Mutating a minibinder against the SAM domain of StAR-related lipid transfer protein 13

The target is the SAM domain of human StAR-related lipid transfer protein 13: QQEIEAKEACDWLRAAGFPQYAQLYEDSQFPINIVAVKNDHDFLEKDLVEPLCRRLNTLNKCASMKLD

The starting binder is: SPEEEEEEEIEETTEAIKEMIEELLEMADELMEKMKDDKKIIRHLKRKKKRLNEAYEELKAGGKDFEELLSIKHEFAIIKIGFMIIKEKANQ

Co-folded model of the target and the binder:
Amino acid sequence: QQEIEAKEACDWLRAAGFPQYAQLYEDSQFPINIVAVKNDHDFLEKDLVEPLCRRLNTLNKCASMKLD
Amino acid sequence: SPEEEEEEEIEETTEAIKEMIEELLEMADELMEKMKDDKKIIRHLKRKKKRLNEAYEELKAGGKDFEELLSIKHEFAIIKIGFMIIKEKANQ
């Protein structure tokens, strides 16, 4: 279910240190540009950026399906 | 008139984004002082300051429509999140 996937992604974001992205999703500011996120967070380790972008992509899909 | 209302909204949005840029530039300066020993973060902050200053000059020149302004606002929301993550690191 979309709601379950979005909730799980937001929970991961909060636990992983990215509560700001979970809040951005709850404020209906998705979809976002994943390439821009990669560029704007190049100070993070690659093994953290990859799972971050994976969850953000999940939220992009969930937001796109809700807008219909 | 509808044209005057639209022009006012564009000007108000432009000024709001310029204020956002000013706040982000101040935040970047604070973070550069706190994180001065982290070369990777300093390089990142300098790059973002350059982008913020360029955007400020573009906004001063005017001529952007609302769709362009919204795109810029979204770009800087992501930059702000990056700064907030760095700020959290600075507090550890």

Nothing here is measured in the lab; the structures and every effect on binding are computed predictions.

The first mutant changes the binder's third helix: G to V at position 82, M to F at 84 and I to S at 86. It is predicted to bind more weakly than the start. G82 originally grazes target D40, H41 and F43, M84 rests on target Q20, and I86 on F43. The mutant cannot be placed reliably, but valine may crowd a close approach while serine gives up a hydrophobic contact.

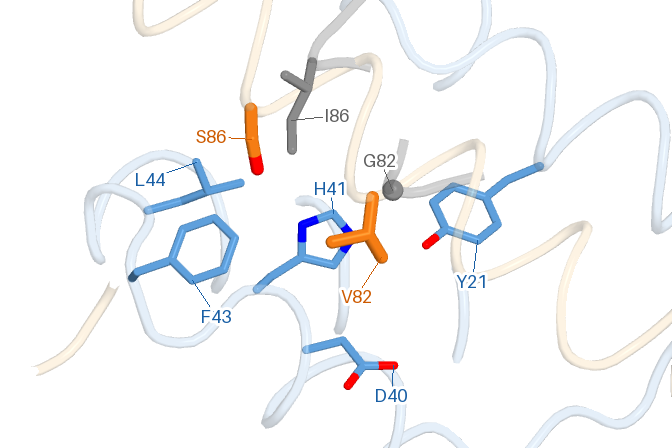
G to V at position 82 and I to S at 86 near target D40, H41 and F43, with old side chains gray, new ones orange and target residues blue. Only one of the repeated predictions is pictured each time, with dashes for its possible hydrogen bonds; the text goes by what most predictions agree on, which may be fewer bonds.

Again from the start come I to L at position 81, I to S at 85 and I to W at 86. They are predicted to weaken binding greatly. These isoleucines cover a largely aromatic surface, I81 on target Q20 and Y21, I85 on F18 and F43, and I86 on F43. No dependable pose remains, plausibly because that hydrophobic fit is disrupted.

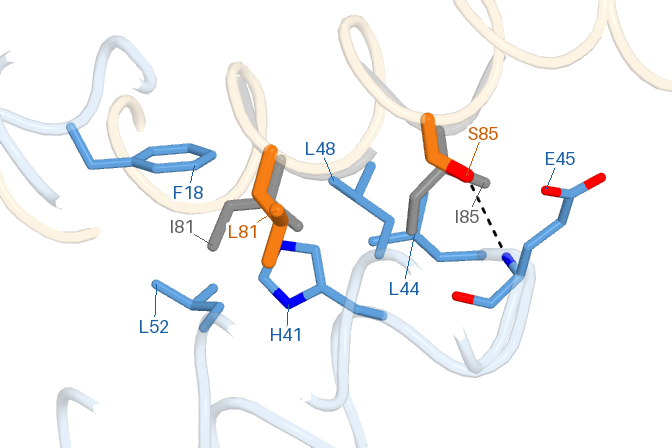
I to L at position 81 and I to S at 85, the old binder overlaid on the new pose, with target F18, H41 and L44.

The next mutant, K to G at position 48, I to K at 78 and M to Y at 84, is predicted to bind far more weakly than the start. K48, on the binder's second helix, normally forms a salt bridge with target D40, while I78 lies against target V37 and D40. The new pose is uncertain, but losing the bridge and putting a charge into a packed site could both hurt.

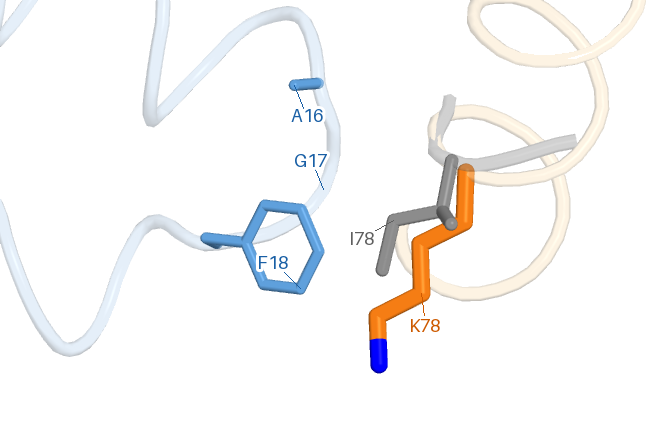
I to K at position 78, the old binder overlaid on the new pose, with target A16, G17 and F18.

Combining R to T at position 47, K to Y at 48 and G to W at 82 is predicted to weaken binding sharply, so the start remains the running best. The salt bridges from R47 to target D42 and K48 to target D40 can no longer form, and tryptophan probably lacks room. Without a trustworthy pose, these remain possible explanations.

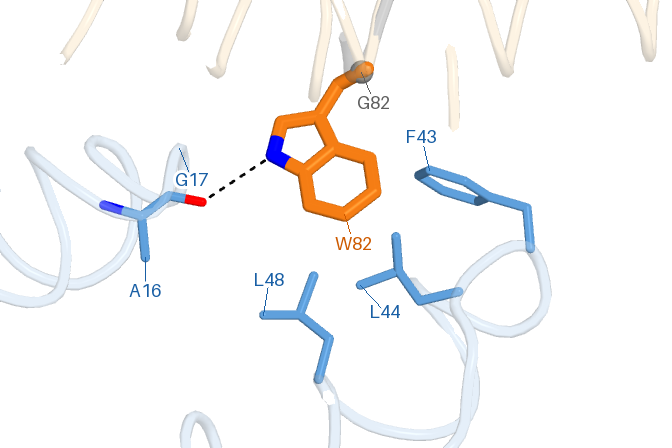
G to W at position 82, the old binder overlaid on the new pose, with target G17, F43 and L44.

With A to E at position 77, M to Q at 84 and K to M at 89, the binder is predicted to bind more tightly and becomes the running best. K89 has no stable partner, whereas M89 settles on target F43. E77 merely brushes target L24 and Q29, and Q84 touches target Q20 less than methionine does. Extra nonpolar cover for F43 is an appealing explanation, though no mutation is tested alone.

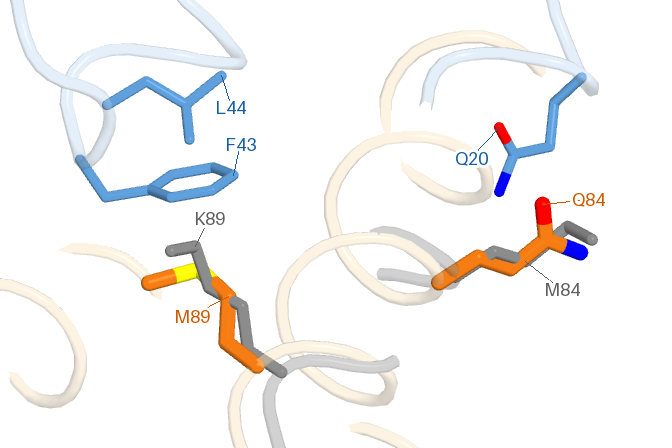
M to Q at position 84 and K to M at 89, with target Q20, F43 and L44.

On that background, I to V at position 41, H to V at 44 and H to I at 74 leave predicted binding about the same and are not kept. V44 loses histidine's hydrogen bond to target D42 and its contact with D40, but both valines lie against target F43. Residue 74 moves from target I32 to Q29. New hydrogen bonds from binder R47 and K48 to target N39 may compensate.

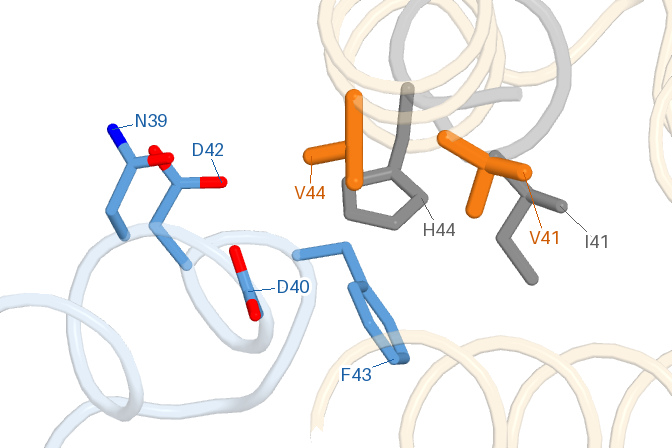
H to V at position 44 and I to V at 41, with target D40, D42 and F43.

H to V at position 44 returns with E to R at 75 and Q to N at 84. Predicted binding is essentially that of the running best, which stays. V44 again retains only target F43, R75 skims target D40, and N84 makes a backbone hydrogen bond to target Q20. Binder R51 gains a salt bridge to D40 while I78 and I81 lose some packing, apparently an even trade.

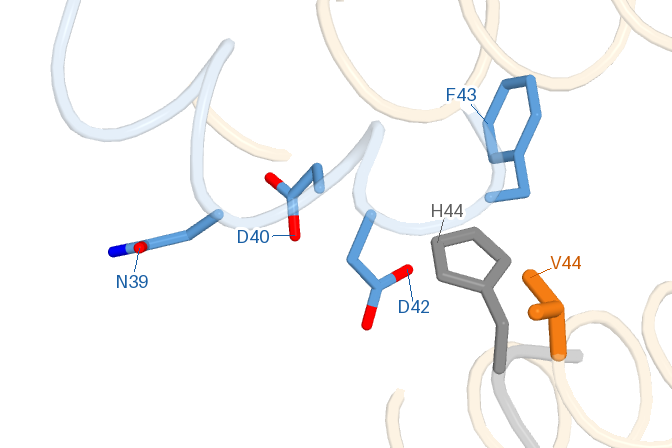
H to V at position 44, with target N39, D40, D42 and F43.

A mutant carrying H to Y at position 44, G to A at 82 and Q to E at 84 is predicted to bind about as tightly as the running best and is set aside. Tyrosine preserves the packing on target D40 and F43, and hydrogen bonds to the D40 backbone instead of D42. A82 nestles against target H41 and F43, suggesting there is room for a methyl group.

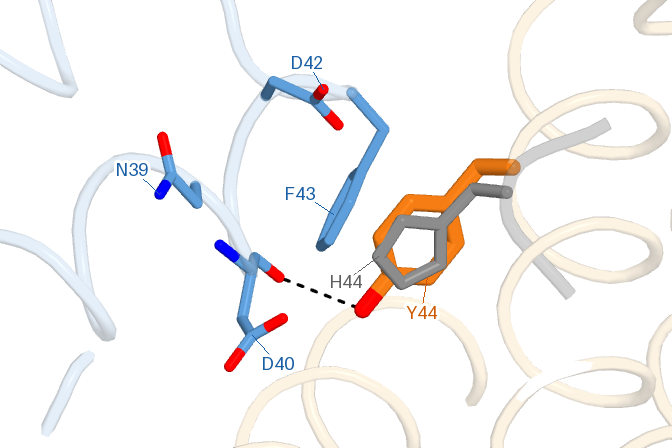
H to Y at position 44, with target D40, D42 and F43.

Next are M to N at position 35, H to R at 74 and Q to F at 84. Predicted binding hardly moves, and the running best stands. Binder position 35 makes no lasting target contact, and R74 exchanges packing on target I32 for glancing contacts with Q29 and P31. F84 only grazes target Q20, and its tolerance here points to positions 82 or 86 for the first mutant's loss.

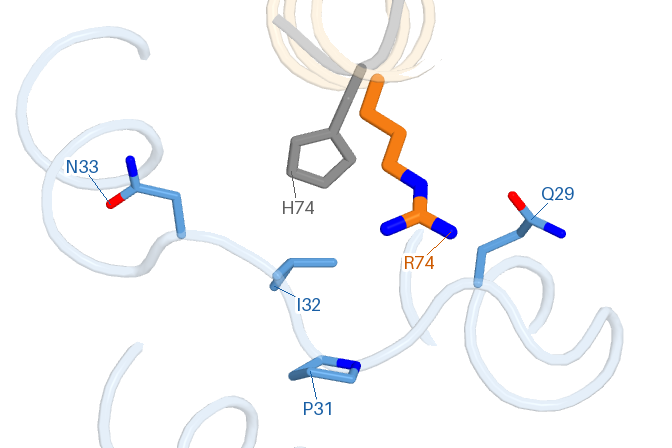
H to R at position 74, with target Q29, P31 and I32.

D to S at position 65, in a binder loop, together with I to V at both 78 and 81, has no appreciable predicted effect and is not retained. V78 lets go of target A36 but holds V37 and D40, and V81 still meets target Q20 and Y21. Smaller beta-branched side chains seem sufficient at both sites.

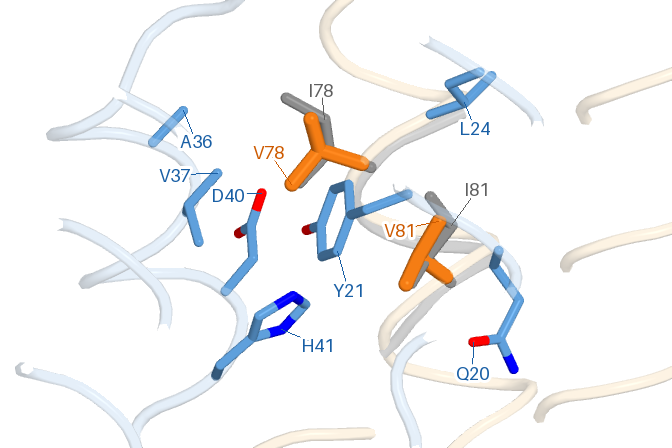
I to V at positions 78 and 81, with target Q20, Y21, A36, V37 and D40.

Another mutant has E to Y at position 77, I to K at 79 and Q to A at 84. It is predicted to bind much like the running best, which is unchanged. Y77 leans on target L24 and K79 forms a salt bridge with target D40, while binder K40 slips off target F43. The added contacts look attractive but yield no net gain.

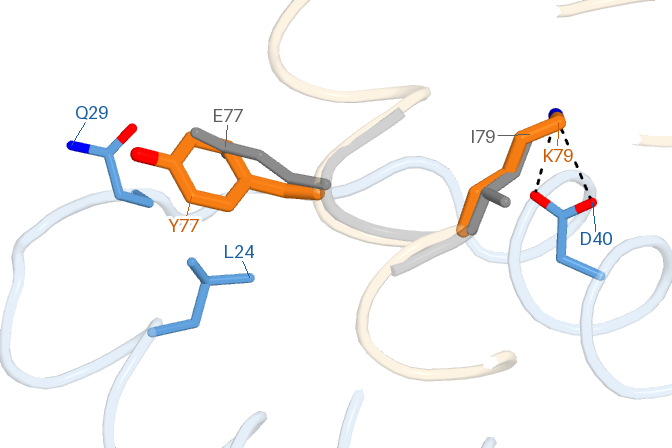
I to K at position 79 and E to Y at 77, with target L24, Q29 and D40.

E to A at position 77, I to V at 78 and G to S at 82 are together predicted to be roughly neutral and are dropped. Serine fits against target F43, V78 keeps target V37 and D40, and binder H44 loses its hydrogen bond to target D42. The faint contacts of E77 disappear, hinting that this glutamate is dispensable.

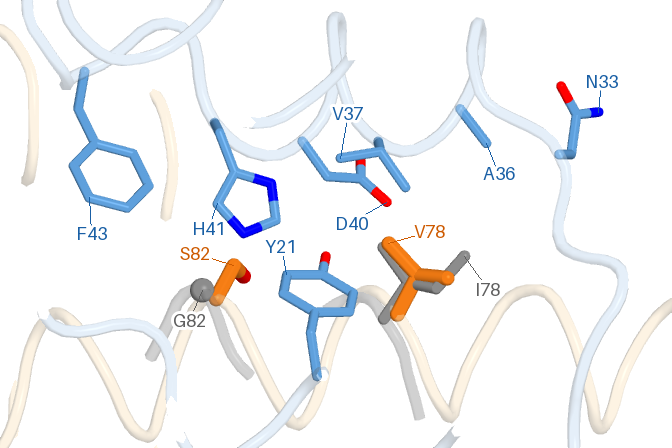
I to V at position 78 and G to S at 82, with target V37, D40, H41 and F43.

Then come I to L at position 17, I to K at 79 and I to L at 85. This mutant is predicted to bind far more tightly and becomes the running best. L85 keeps target F18 and F43 and also reaches H41, while K79 turns a marginal contact with target D40 into a salt bridge. L17 has no steady target partner. Nearby, binder I41 gains packing on F43, I81 on H41, and Q84 hydrogen bonds to target Q20. Since K79 appears earlier without a gain, leucine's different branching may suit this aromatic patch, alone or together with the bridge.

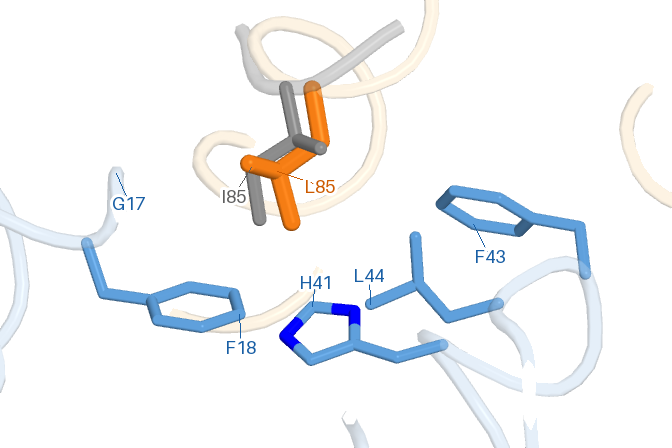
I to L at position 85, with target F18, H41 and F43.

Adding E to L at position 6, S to Q at 71 and K to E at 87 is predicted to strengthen binding slightly, and all three join the running best. None holds a stable target contact before or after, so the contacts do not explain the small gain.

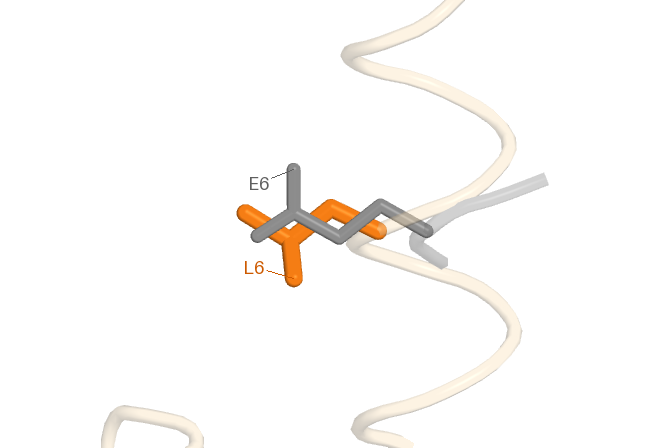
E to L at position 6, with no target residue near enough to draw.

E to R at position 75, G to F at 82 and M to F at 89 give a mutant predicted to bind far more weakly than the running best, and it is discarded. Beforehand, E75 brushes target D40, G82 faces target D40, H41 and F43, and M89 covers F43. Afterwards no reliable pose emerges. Crowding at 82 would fit the valine and tryptophan mutants too, although each carries other mutations.

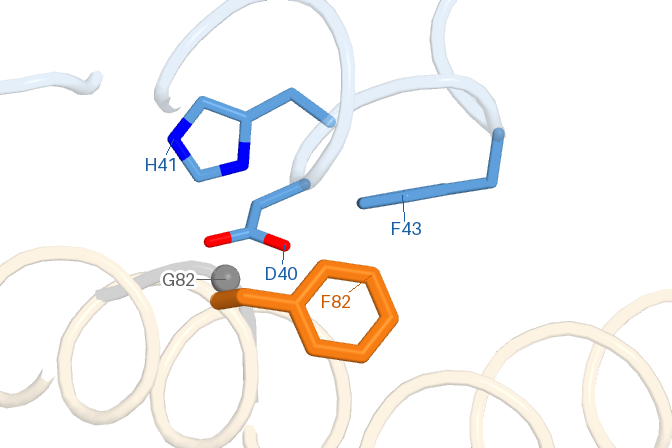
G to F at position 82, with target D40, H41 and F43.

K to Y at position 48, I to L at 78 and I to V at 86 are predicted to weaken binding and are not kept. Tyrosine loses lysine's salt bridge to target D40 and hydrogen bond to the N39 backbone. L78 leaves target A36, V37 and D40 for I32, while V86 stays on target F43. Binder I81 and L85 also lose target H41 and F18 respectively, suggesting that the helix shifts.

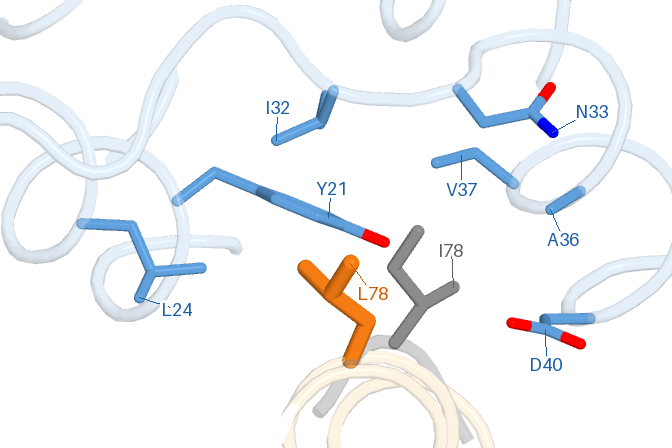
I to L at position 78, with target I32, A36, V37 and D40.

With K to Y at position 40, I to N at 41 and G to S at 82, the binder is predicted to bind far more weakly than the running best. Y40 gains target F43 and a hydrogen bond to the D42 backbone, but N41 largely releases F43, and binder H44 and K48 lose packing on target D40. S82 presses on D40 and F43. Because serine is tolerated earlier, the loss may come from positions 40 or 41, or from serine fitting this background less well.

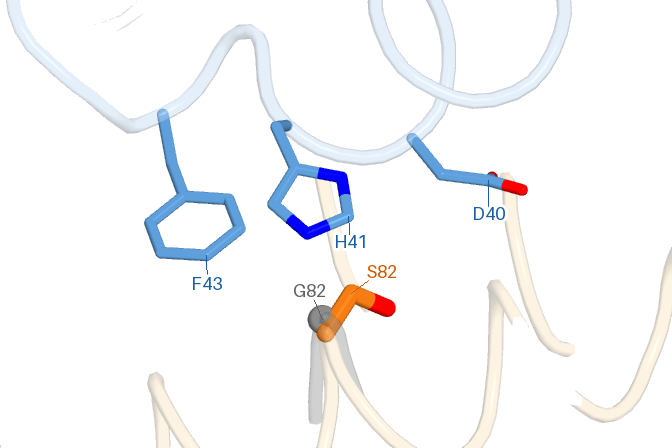
G to S at position 82, with target D40, H41 and F43.

The best design overall carries L6, L17, Q71, E77, K79, Q84, L85, E87 and M89. It has a confidently modelled interface and is predicted to bind far more tightly than the start: SPEEELEEEIEETTEALKEMIEELLEMADELMEKMKDDKKIIRHLKRKKKRLNEAYEELKAGGKDFEELLQIKHEFEIKKIGFQLIEEMANQ

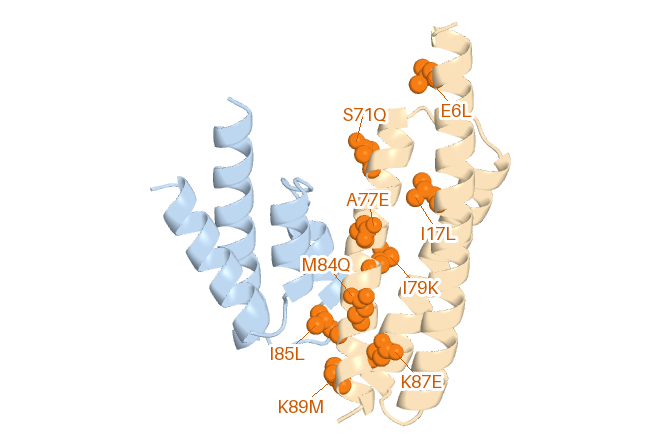
The whole final complex, target pale blue and binder pale orange, with side chains that differ from the start as orange spheres.

The predictions favor hydrophobic cover for the target's aromatic residues. Binder I41, H44, L85, I86 and M89 surround target F43, with L85 extending to F18 and H41. Isoleucine, or valine where tested, suits binder position 78 against target V37 and position 81 against target Y21. Beside this patch, the favored side chains are positive: binder K48 and K79 pair with target D40, and R47 with target D42. Binder positions 44, 74, 77 and 84 accept varied chemistry.

The things to avoid are inferred from combined mutations. Binder position 82 appears to need a small residue, with glycine safest, alanine tolerated, serine uncertain, and valine or aromatics disfavored. The predictions also argue against removing the lysine at 48, putting lysine or leucine at 78, or placing polar side chains at 41, 85 or 86, where the binder meets target F43.